The starting design is a nanobody modelled against a RelE/ParE family toxin of a type II toxin-antitoxin system from a Marinimicrobia bacterium, where it sits on a largely helical surface. All structures and binding outcomes described here are computed predictions, not measurements.

Target sequence: MSRKKGDREKQIEDSKMRWLTRYTDWAVKRLRFDEFDEASANEFLLKVKAEILKRFPGREKEYFLIYHRRFARILLKRGIIIELYDSNAIN

Starting nanobody sequence: QVQLQESGGGLVAAGGSLRLSCAASGNIDRIYMVGWYRQAPGKERELVASINDDGDTDYADSVKGRFTISRDNAKNTVYLAMASLKPEDTAVYYCAALHYAAGLGGYYTEKDYNYWGQGTQVTVSS

A model of the two together, with the target as the first chain:
Amino acid sequence: MSRKKGDREKQIEDSKMRWLTRYTDWAVKRLRFDEFDEASANEFLLKVKAEILKRFPGREKEYFLIYHRRFARILLKRGIIIELYDSNAIN
Amino acid sequence: QVQLQESGGGLVAAGGSLRLSCAASGNIDRIYMVGWYRQAPGKERELVASINDDGDTDYADSVKGRFTISRDNAKNTVYLAMASLKPEDTAVYYCAALHYAAGLGGYYTEKDYNYWGQGTQVTVSS
């Protein structure tokens, strides 16, 4: 029973990691090739953030430093500038 | 999959210089960070230097001021410039790459998200 439960938890984490890889591959392709302006890019990134953090709760700082900055760099190469700080932060 | 190929190791006199190269191929768009590790005989493997996609670098205290990590994105290659080499720097040097997903999860999938080269020997003679 406990061995089966431990294997299930590992399988769930592995599945989340594979999903994250495929989802962010898709997001990167969209950011590189789809038509965006600042408004539509921000709207898309909010959706991506929500989908990822739904599956990885409590990882907001890691998401920002690793994934948000990655997406911002892709858009910047296209001349699209987005905000570089967490809009949910109280400062 | 990501493949890493190290080069540039060899024998050098103390005080000398070498430049190691780590050429990456495959699904490299998925790589967040590249680092150089070293392992001397009878010692544990240790991080020497790392560089991420934002250009942030980090160095072991033992190599600060002597080693410089850099990245050439056009060639998908990371370099470790080593100067003022000491006999204590003698080791096998490994290039390693960290997948973006490992920053959010990965405890159960660590080996699928860390890629390693075969290593290159650096020997510093006194």

Residues are numbered sequentially along each chain, not by an antibody scheme. In CDR1, Asp29 pairs with the target's Arg32 and Arg70, and Arg30 with its Asp25. In CDR2, Asp53, Asp54 and Asp56 form salt bridges with the target's Arg69 and Arg73. CDR3 lies across a more hydrophobic patch that includes the target's Met17, Leu20, Phe56, Ile66 and Tyr67. Each trial is compared with the parent sequence, the best design up to that point.

In trial 1, D29E/Y100R/L104M/G105R is predicted to be advantageous. Glu29 preserves the contacts of the aspartate. Arg100 packs against the target's Ile66, Tyr67 and Arg70 as the tyrosine does, but trades hydrogen bonds with Tyr67 and Arg73 for one to the Ile66 backbone, despite the positive charges nearby. The flexible Met104 extends the leucine's packing to the target's Tyr63, and Arg105 adds a backbone hydrogen bond with Arg59. No single mutation can be credited, and all four enter the parent sequence.

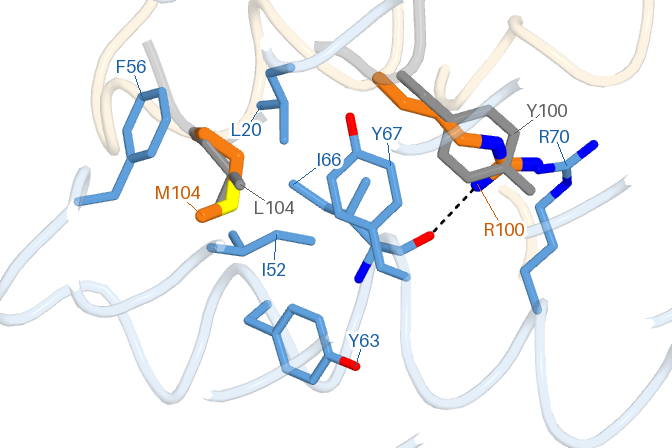
L104M and Y100R near target Leu20, Phe56, Tyr63, Ile66, Tyr67 and Arg70, with old side chains gray, new ones orange and target residues blue. Throughout, dashed lines are the polar contacts of just the one model drawn; only those that persist from model to model count as bonds in the text.

Trial 2, R100N, is expected to reduce affinity sharply. Asparagine retains the packing but loses the hydrogen bond to the target's Ile66 backbone, and salt bridges from the binder's Glu29 and Asp53 are lost or rearranged. The reach of arginine appears to be worth more than relief from its like-charged neighbours.

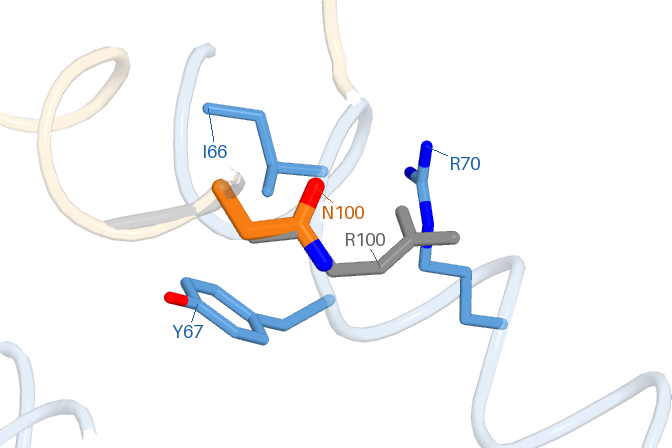
R100N beside target Ile66, Tyr67 and Arg70.

D54F/R100L, in trial 3, is predicted to be highly damaging. Phe54 packs against the target's Leu65 and Arg69 but cannot form the aspartate's salt bridge, while Leu100, like asparagine, lacks the hydrogen bond to Ile66. Either loss of polar contact could be responsible.

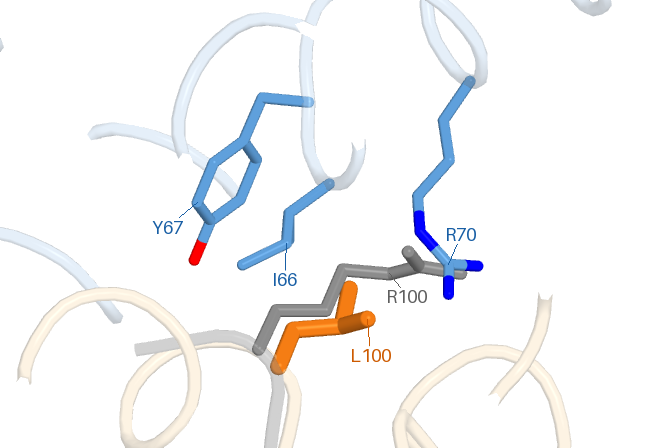
R100L beside target Ile66, Tyr67 and Arg70.

Trial 4 introduces G103L, which is expected to reduce affinity substantially. Leucine gains packing against the target's Ile66, which the glycine only grazes, yet the binder's Glu29 loses its backbone hydrogen bond with Arg70. The added bulk may shift the binder or deny CDR3 a conformation that needs glycine.

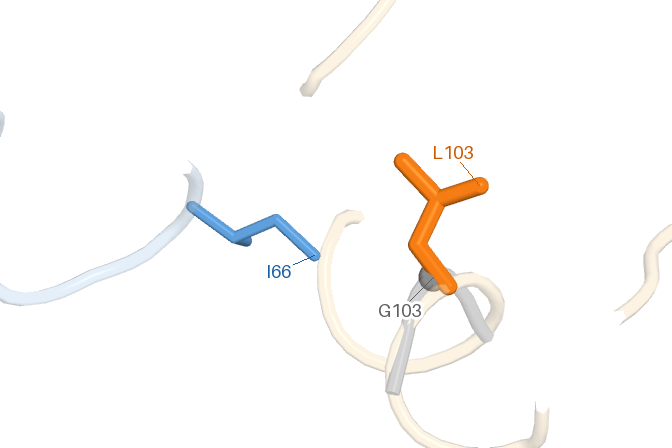
G103L next to target Ile66.

In trial 5, A101V/R105E is predicted to be severely damaging, and the complex can no longer be modelled with confidence. In the parent, Ala101 contacts the target's Met17, Leu20 and Tyr67, and Arg105 bonds through the backbone to Arg59. A branched valine may fit poorly, or glutamate may be repelled by the target's nearby Glu13.

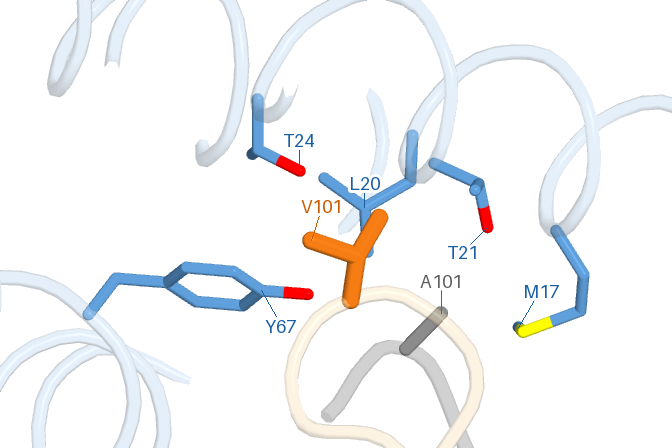
A101V, overlaid on the parent pose, with target Met17, Leu20, Thr21 and Tyr67.

M104F, in trial 6, is also predicted to be severely damaging, with no reliable placement of the binder. Met104 fits among the target's Leu20, Phe56, Glu62, Tyr63 and Tyr67. This pocket accommodates leucine and methionine, which suggests that a rigid aromatic ring has the wrong shape for it.

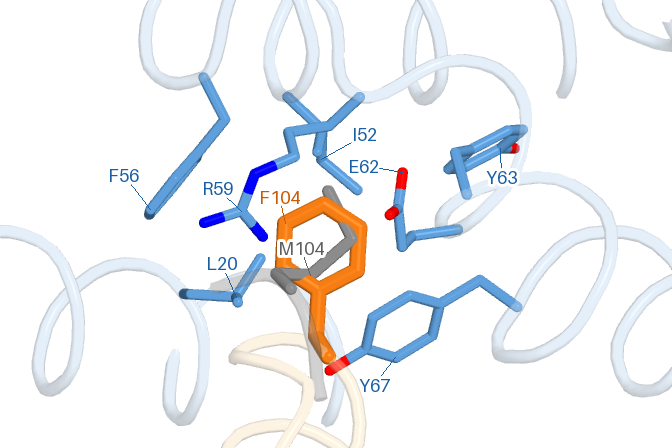
M104F among target Leu20, Ile52, Phe56, Arg59, Tyr63 and Tyr67.

Trial 7, R105Q, is expected to enhance affinity. Glutamine keeps the backbone hydrogen bond with the target's Arg59 and adds packing against Glu13 and Met17. A shorter, neutral side chain seems to settle against this helix more readily than arginine, and Gln105 is carried forward.

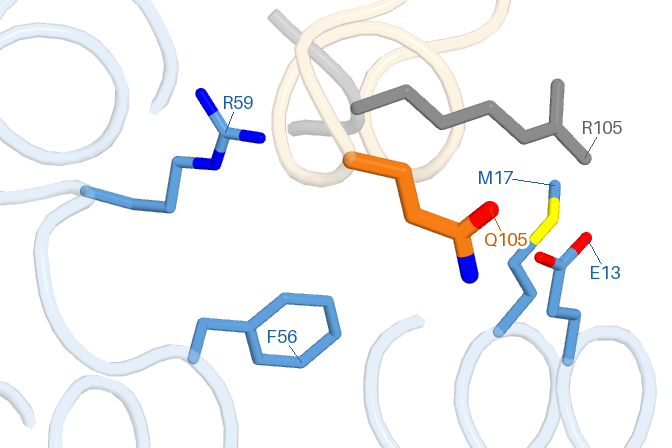
R105Q with target Glu13, Met17, Phe56 and Arg59.

In trial 8, A101F/Y107R is predicted to be advantageous. Phe101 gives up the alanine's backbone hydrogen bond with the target's Tyr67 but spreads over Glu13, Lys16, Met17, Leu20 and Phe56. Arg107 forms a salt bridge with Glu13, which the tyrosine scarcely reaches. Both gains plausibly help, although the binder's His99 loses its packing against Thr21, and the pair joins the parent sequence.

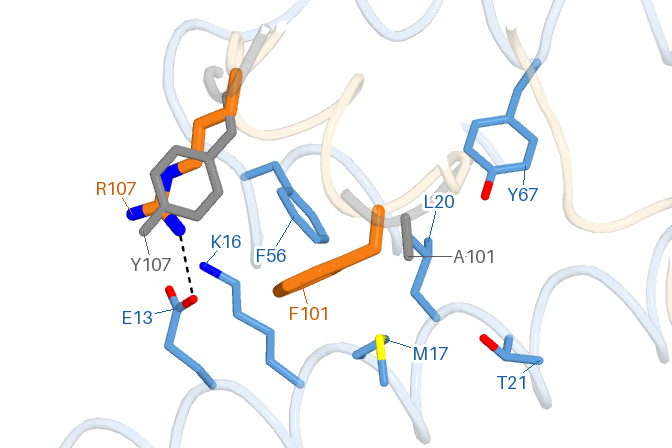
A101F and Y107R with target Glu13, Lys16, Met17, Leu20 and Phe56.

D54E, in trial 9, is predicted to be tolerated, with essentially no change. Glutamate keeps the packing against the target's Arg69 and the salt bridge with Arg73, but its own bridge to Arg69 and that of the binder's Asp53 to Arg73 are lost. Conserving the negative charge may be sufficient here. The parent sequence retains Asp54.

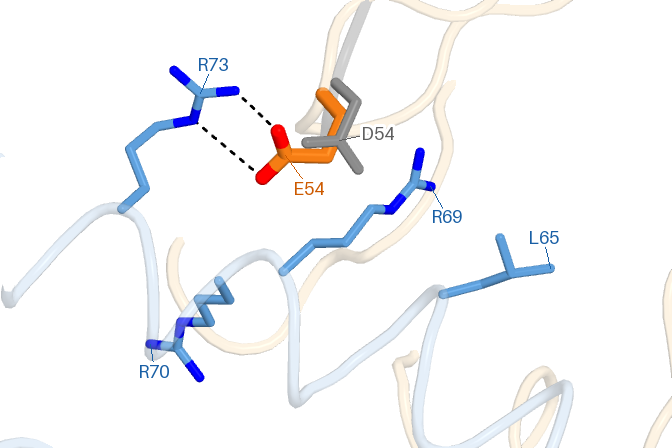
D54E near target Leu65, Arg69, Arg70 and Arg73.

Trial 10, R30G/Y32G, is expected to reduce affinity greatly and leaves the binding mode uncertain. The glycines remove Arg30's contacts with the target's Thr21 and Asp25 and Tyr32's packing against Leu65 and Ile66. They may also make CDR1 too flexible.

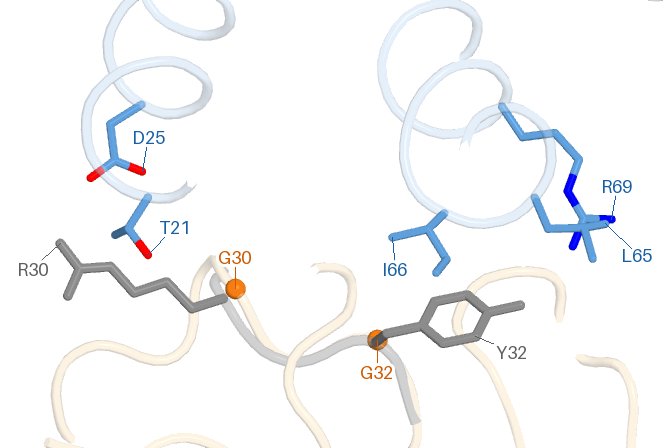
R30G and Y32G, overlaid on the parent pose, with target Thr21, Asp25, Leu65 and Ile66.

For D53A/Y108D, in trial 11, the predicted effect is strongly damaging, and no dependable complex emerges. Alanine cannot replace Asp53's salt bridge with the target's Arg73. Tyr108 makes only slight contact in the parent, but an aspartate there could bring negative charge near the target's Glu62.

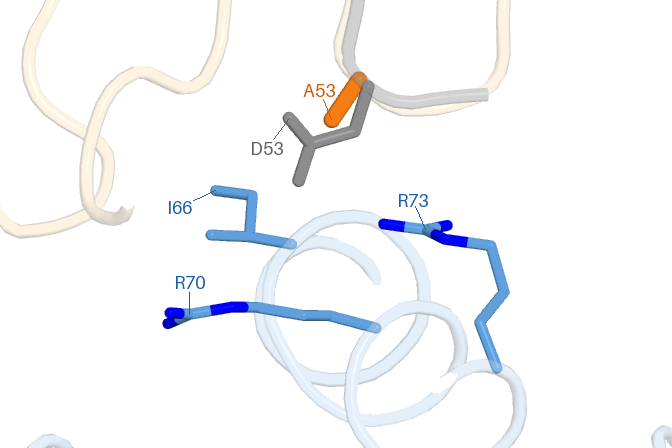
D53A, overlaid on the parent pose, with target Ile66, Arg70 and Arg73.

Trial 12 combines D54E/H99Y/R100W/F101T and is predicted to be highly damaging, without a trustworthy orientation. Because D54E is tolerated alone, the CDR3 mutations are the likelier cause. Tryptophan displaces the arginine that bonds to the target's Ile66, threonine is too small to cover the Phe101 patch, and tyrosine enlarges a marginal contact at position 99.

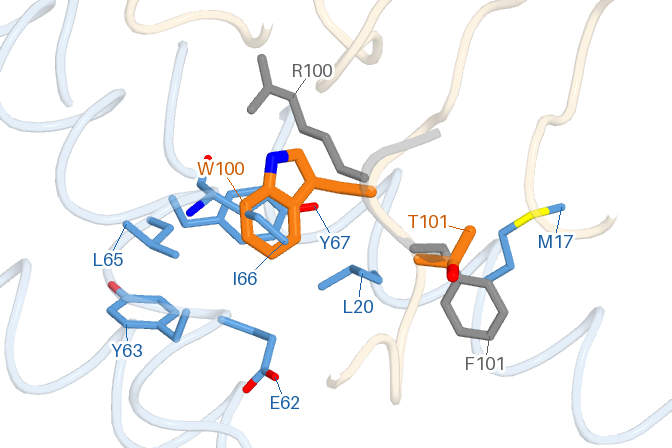
R100W and F101T, overlaid on the parent pose, with target Met17, Leu20, Ile66 and Tyr67.

In trial 13, Y32K/N52D/D54Q/H99M is expected to reduce affinity markedly, and the modelled arrangement is unreliable. Lys32 replaces an aromatic contact with a positive charge near the target's arginines, while Gln54 removes the charge that pairs with Arg69 and Arg73. The binder's Asn52 and His99 make little contact, so the effect of replacing them is unclear.

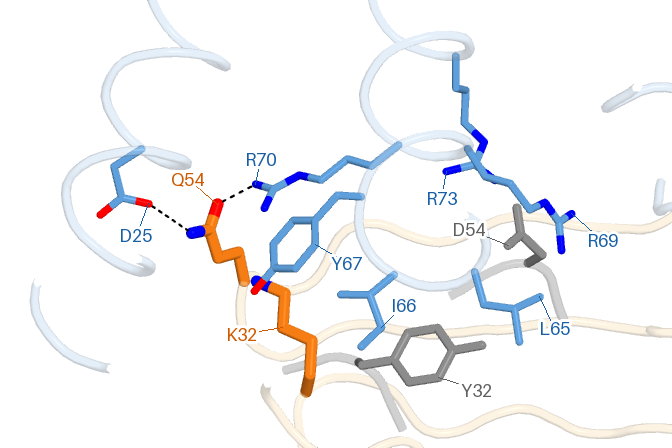
Y32K and D54Q near target Leu65, Ile66, Arg69, Arg70 and Arg73.

D53T/G106S, in trial 14, is predicted to be severely damaging and yields no credible placement. Threonine lacks the charge for the salt bridge with the target's Arg73. Gly106 only brushes Arg59 and Glu62, so any cost of serine may lie in the shape of the loop.

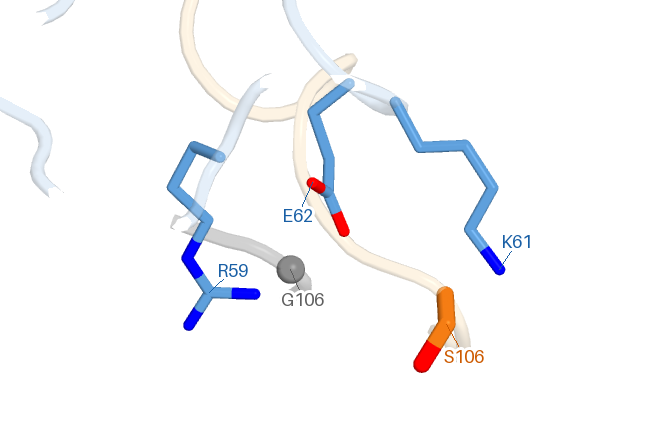
G106S, overlaid on the parent pose, with target Arg59, Lys61 and Glu62.

Trial 15, D53W/D54E/H99P/G106W, is expected to reduce affinity sharply, leaving the complex unresolved. Alongside the conservative Glu54, it puts a bulky neutral ring where Asp53 pairs with the target's Arg73. Proline at 99 and tryptophan at 106 could each distort CDR3 as well.

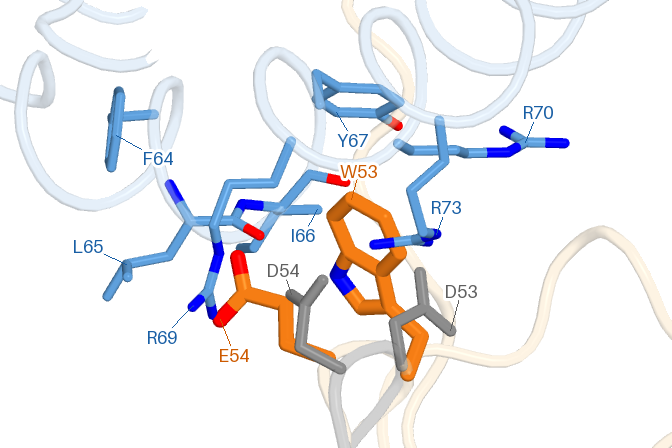
D54E and D53W, overlaid on the parent pose, with target Ile66, Arg69, Arg70 and Arg73.

In trial 16, D53S/D54T/F101T/G106R is predicted to be highly damaging, with little confidence in the binder's position. It neutralizes both aspartates that pair with the target's Arg73, removes the ring covering Met17 and Leu20, and introduces a positive charge near Arg59. The contributions cannot be separated.

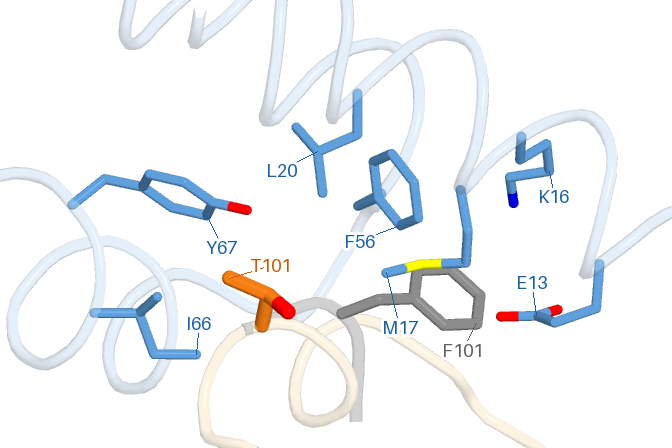
F101T with target Glu13, Lys16, Met17, Leu20 and Phe56.

R30Y/D56Q/G103Y/Y108D, in trial 17, is expected to reduce affinity greatly and gives no convincing complex. Tyr30 and Gln56 cannot sustain the salt bridges with the target's Asp25 and Arg69. Tyr103 adds bulk where leucine is already unfavorable, and Asp108 again exchanges a ring for a negative charge.

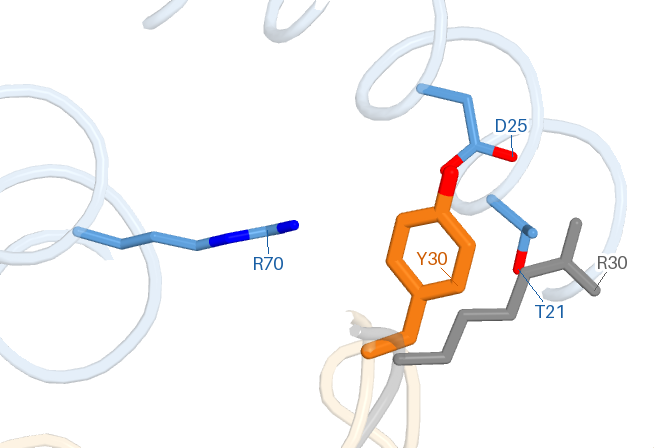
R30Y, overlaid on the parent pose, with target Thr21, Asp25 and Arg70.

Trial 18 introduces Y32H/D56I/G106N/R107Y, which is predicted to be strongly damaging and leaves the orientation in doubt. Ile56 and Tyr107 forfeit salt bridges with the target's Arg69 and Glu13. Histidine offers Leu65 and Ile66 a smaller, more polar ring, and Asn106 may restrict the loop.

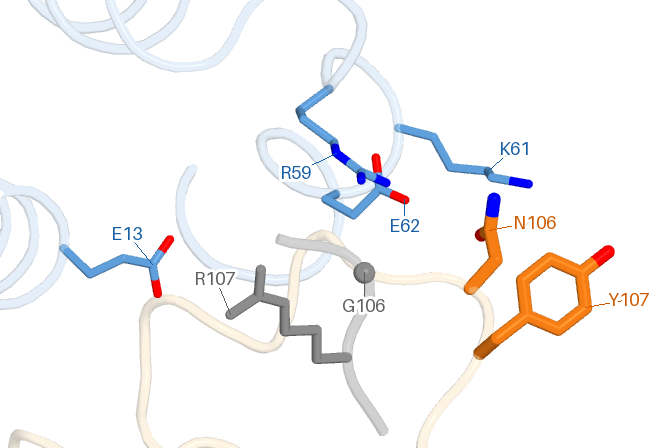
G106N and R107Y, overlaid on the parent pose, with target Glu13, Arg59, Lys61 and Glu62.

In trial 19, G103L/Y108R is expected to reduce affinity substantially, and the binder cannot be placed reliably. Both original residues make only glancing contact with the target's Glu62 and Ile66, so lost contacts explain little. G103L is damaging alone in an earlier parent, and Arg108 does not rescue it.

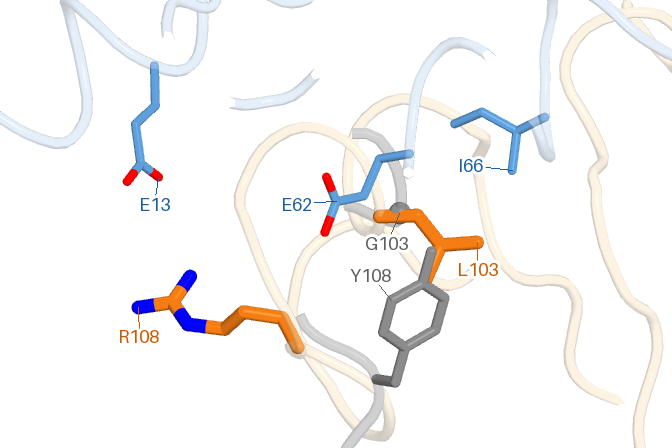
G103L and Y108R with target Glu13, Glu62 and Ile66.

The best design is that of trial 8, which differs from the start by D29E/Y100R/A101F/L104M/G105Q/Y107R. Its interface is modelled with confidence, and its predicted binding is far better than that of the starting design.

Final nanobody sequence: QVQLQESGGGLVAAGGSLRLSCAASGNIERIYMVGWYRQAPGKERELVASINDDGDTDYADSVKGRFTISRDNAKNTVYLAMASLKPEDTAVYYCAALHRFAGMQGRYTEKDYNYWGQGTQVTVSS

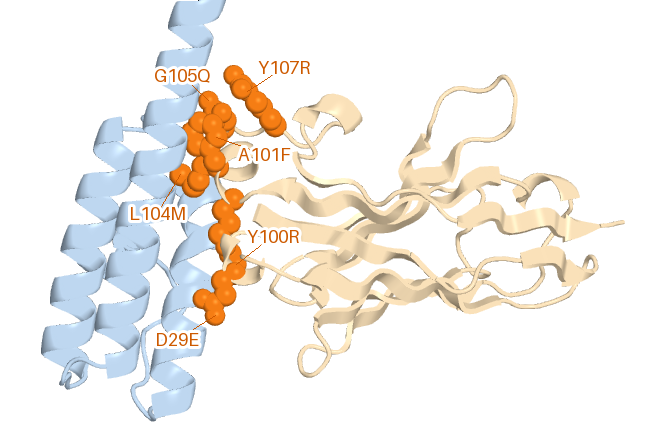
The whole final complex, with the target pale blue, the binder pale orange and side chains that differ from the start as orange spheres.

Against this target, the predictions favor a well-fitted CDR3 flanked by complementary charges. In CDR3, they favor a long arginine at 100 reaching the target's Ile66 backbone, an aromatic ring at 101 over Met17 and Leu20, and a flexible aliphatic residue at 104 between Phe56 and Tyr67. A neutral glutamine at 105 and an arginine at 107 engage the target's Glu13. In CDR1 and CDR2, acidic residues at 29, 53, 54 and 56 meet the target's Arg32, Arg69, Arg70 and Arg73, while the binder's Arg30 pairs with Asp25 and its Tyr32 covers Leu65 and Ile66.

The clearest changes to avoid, each predicted to be damaging alone, are asparagine at 100, leucine at 103 and phenylalanine at 104. Removing the CDR2 negative charges, stripping the CDR1 side chains or replacing Gly106 also appears unfavorable, although that evidence comes only from combined mutations.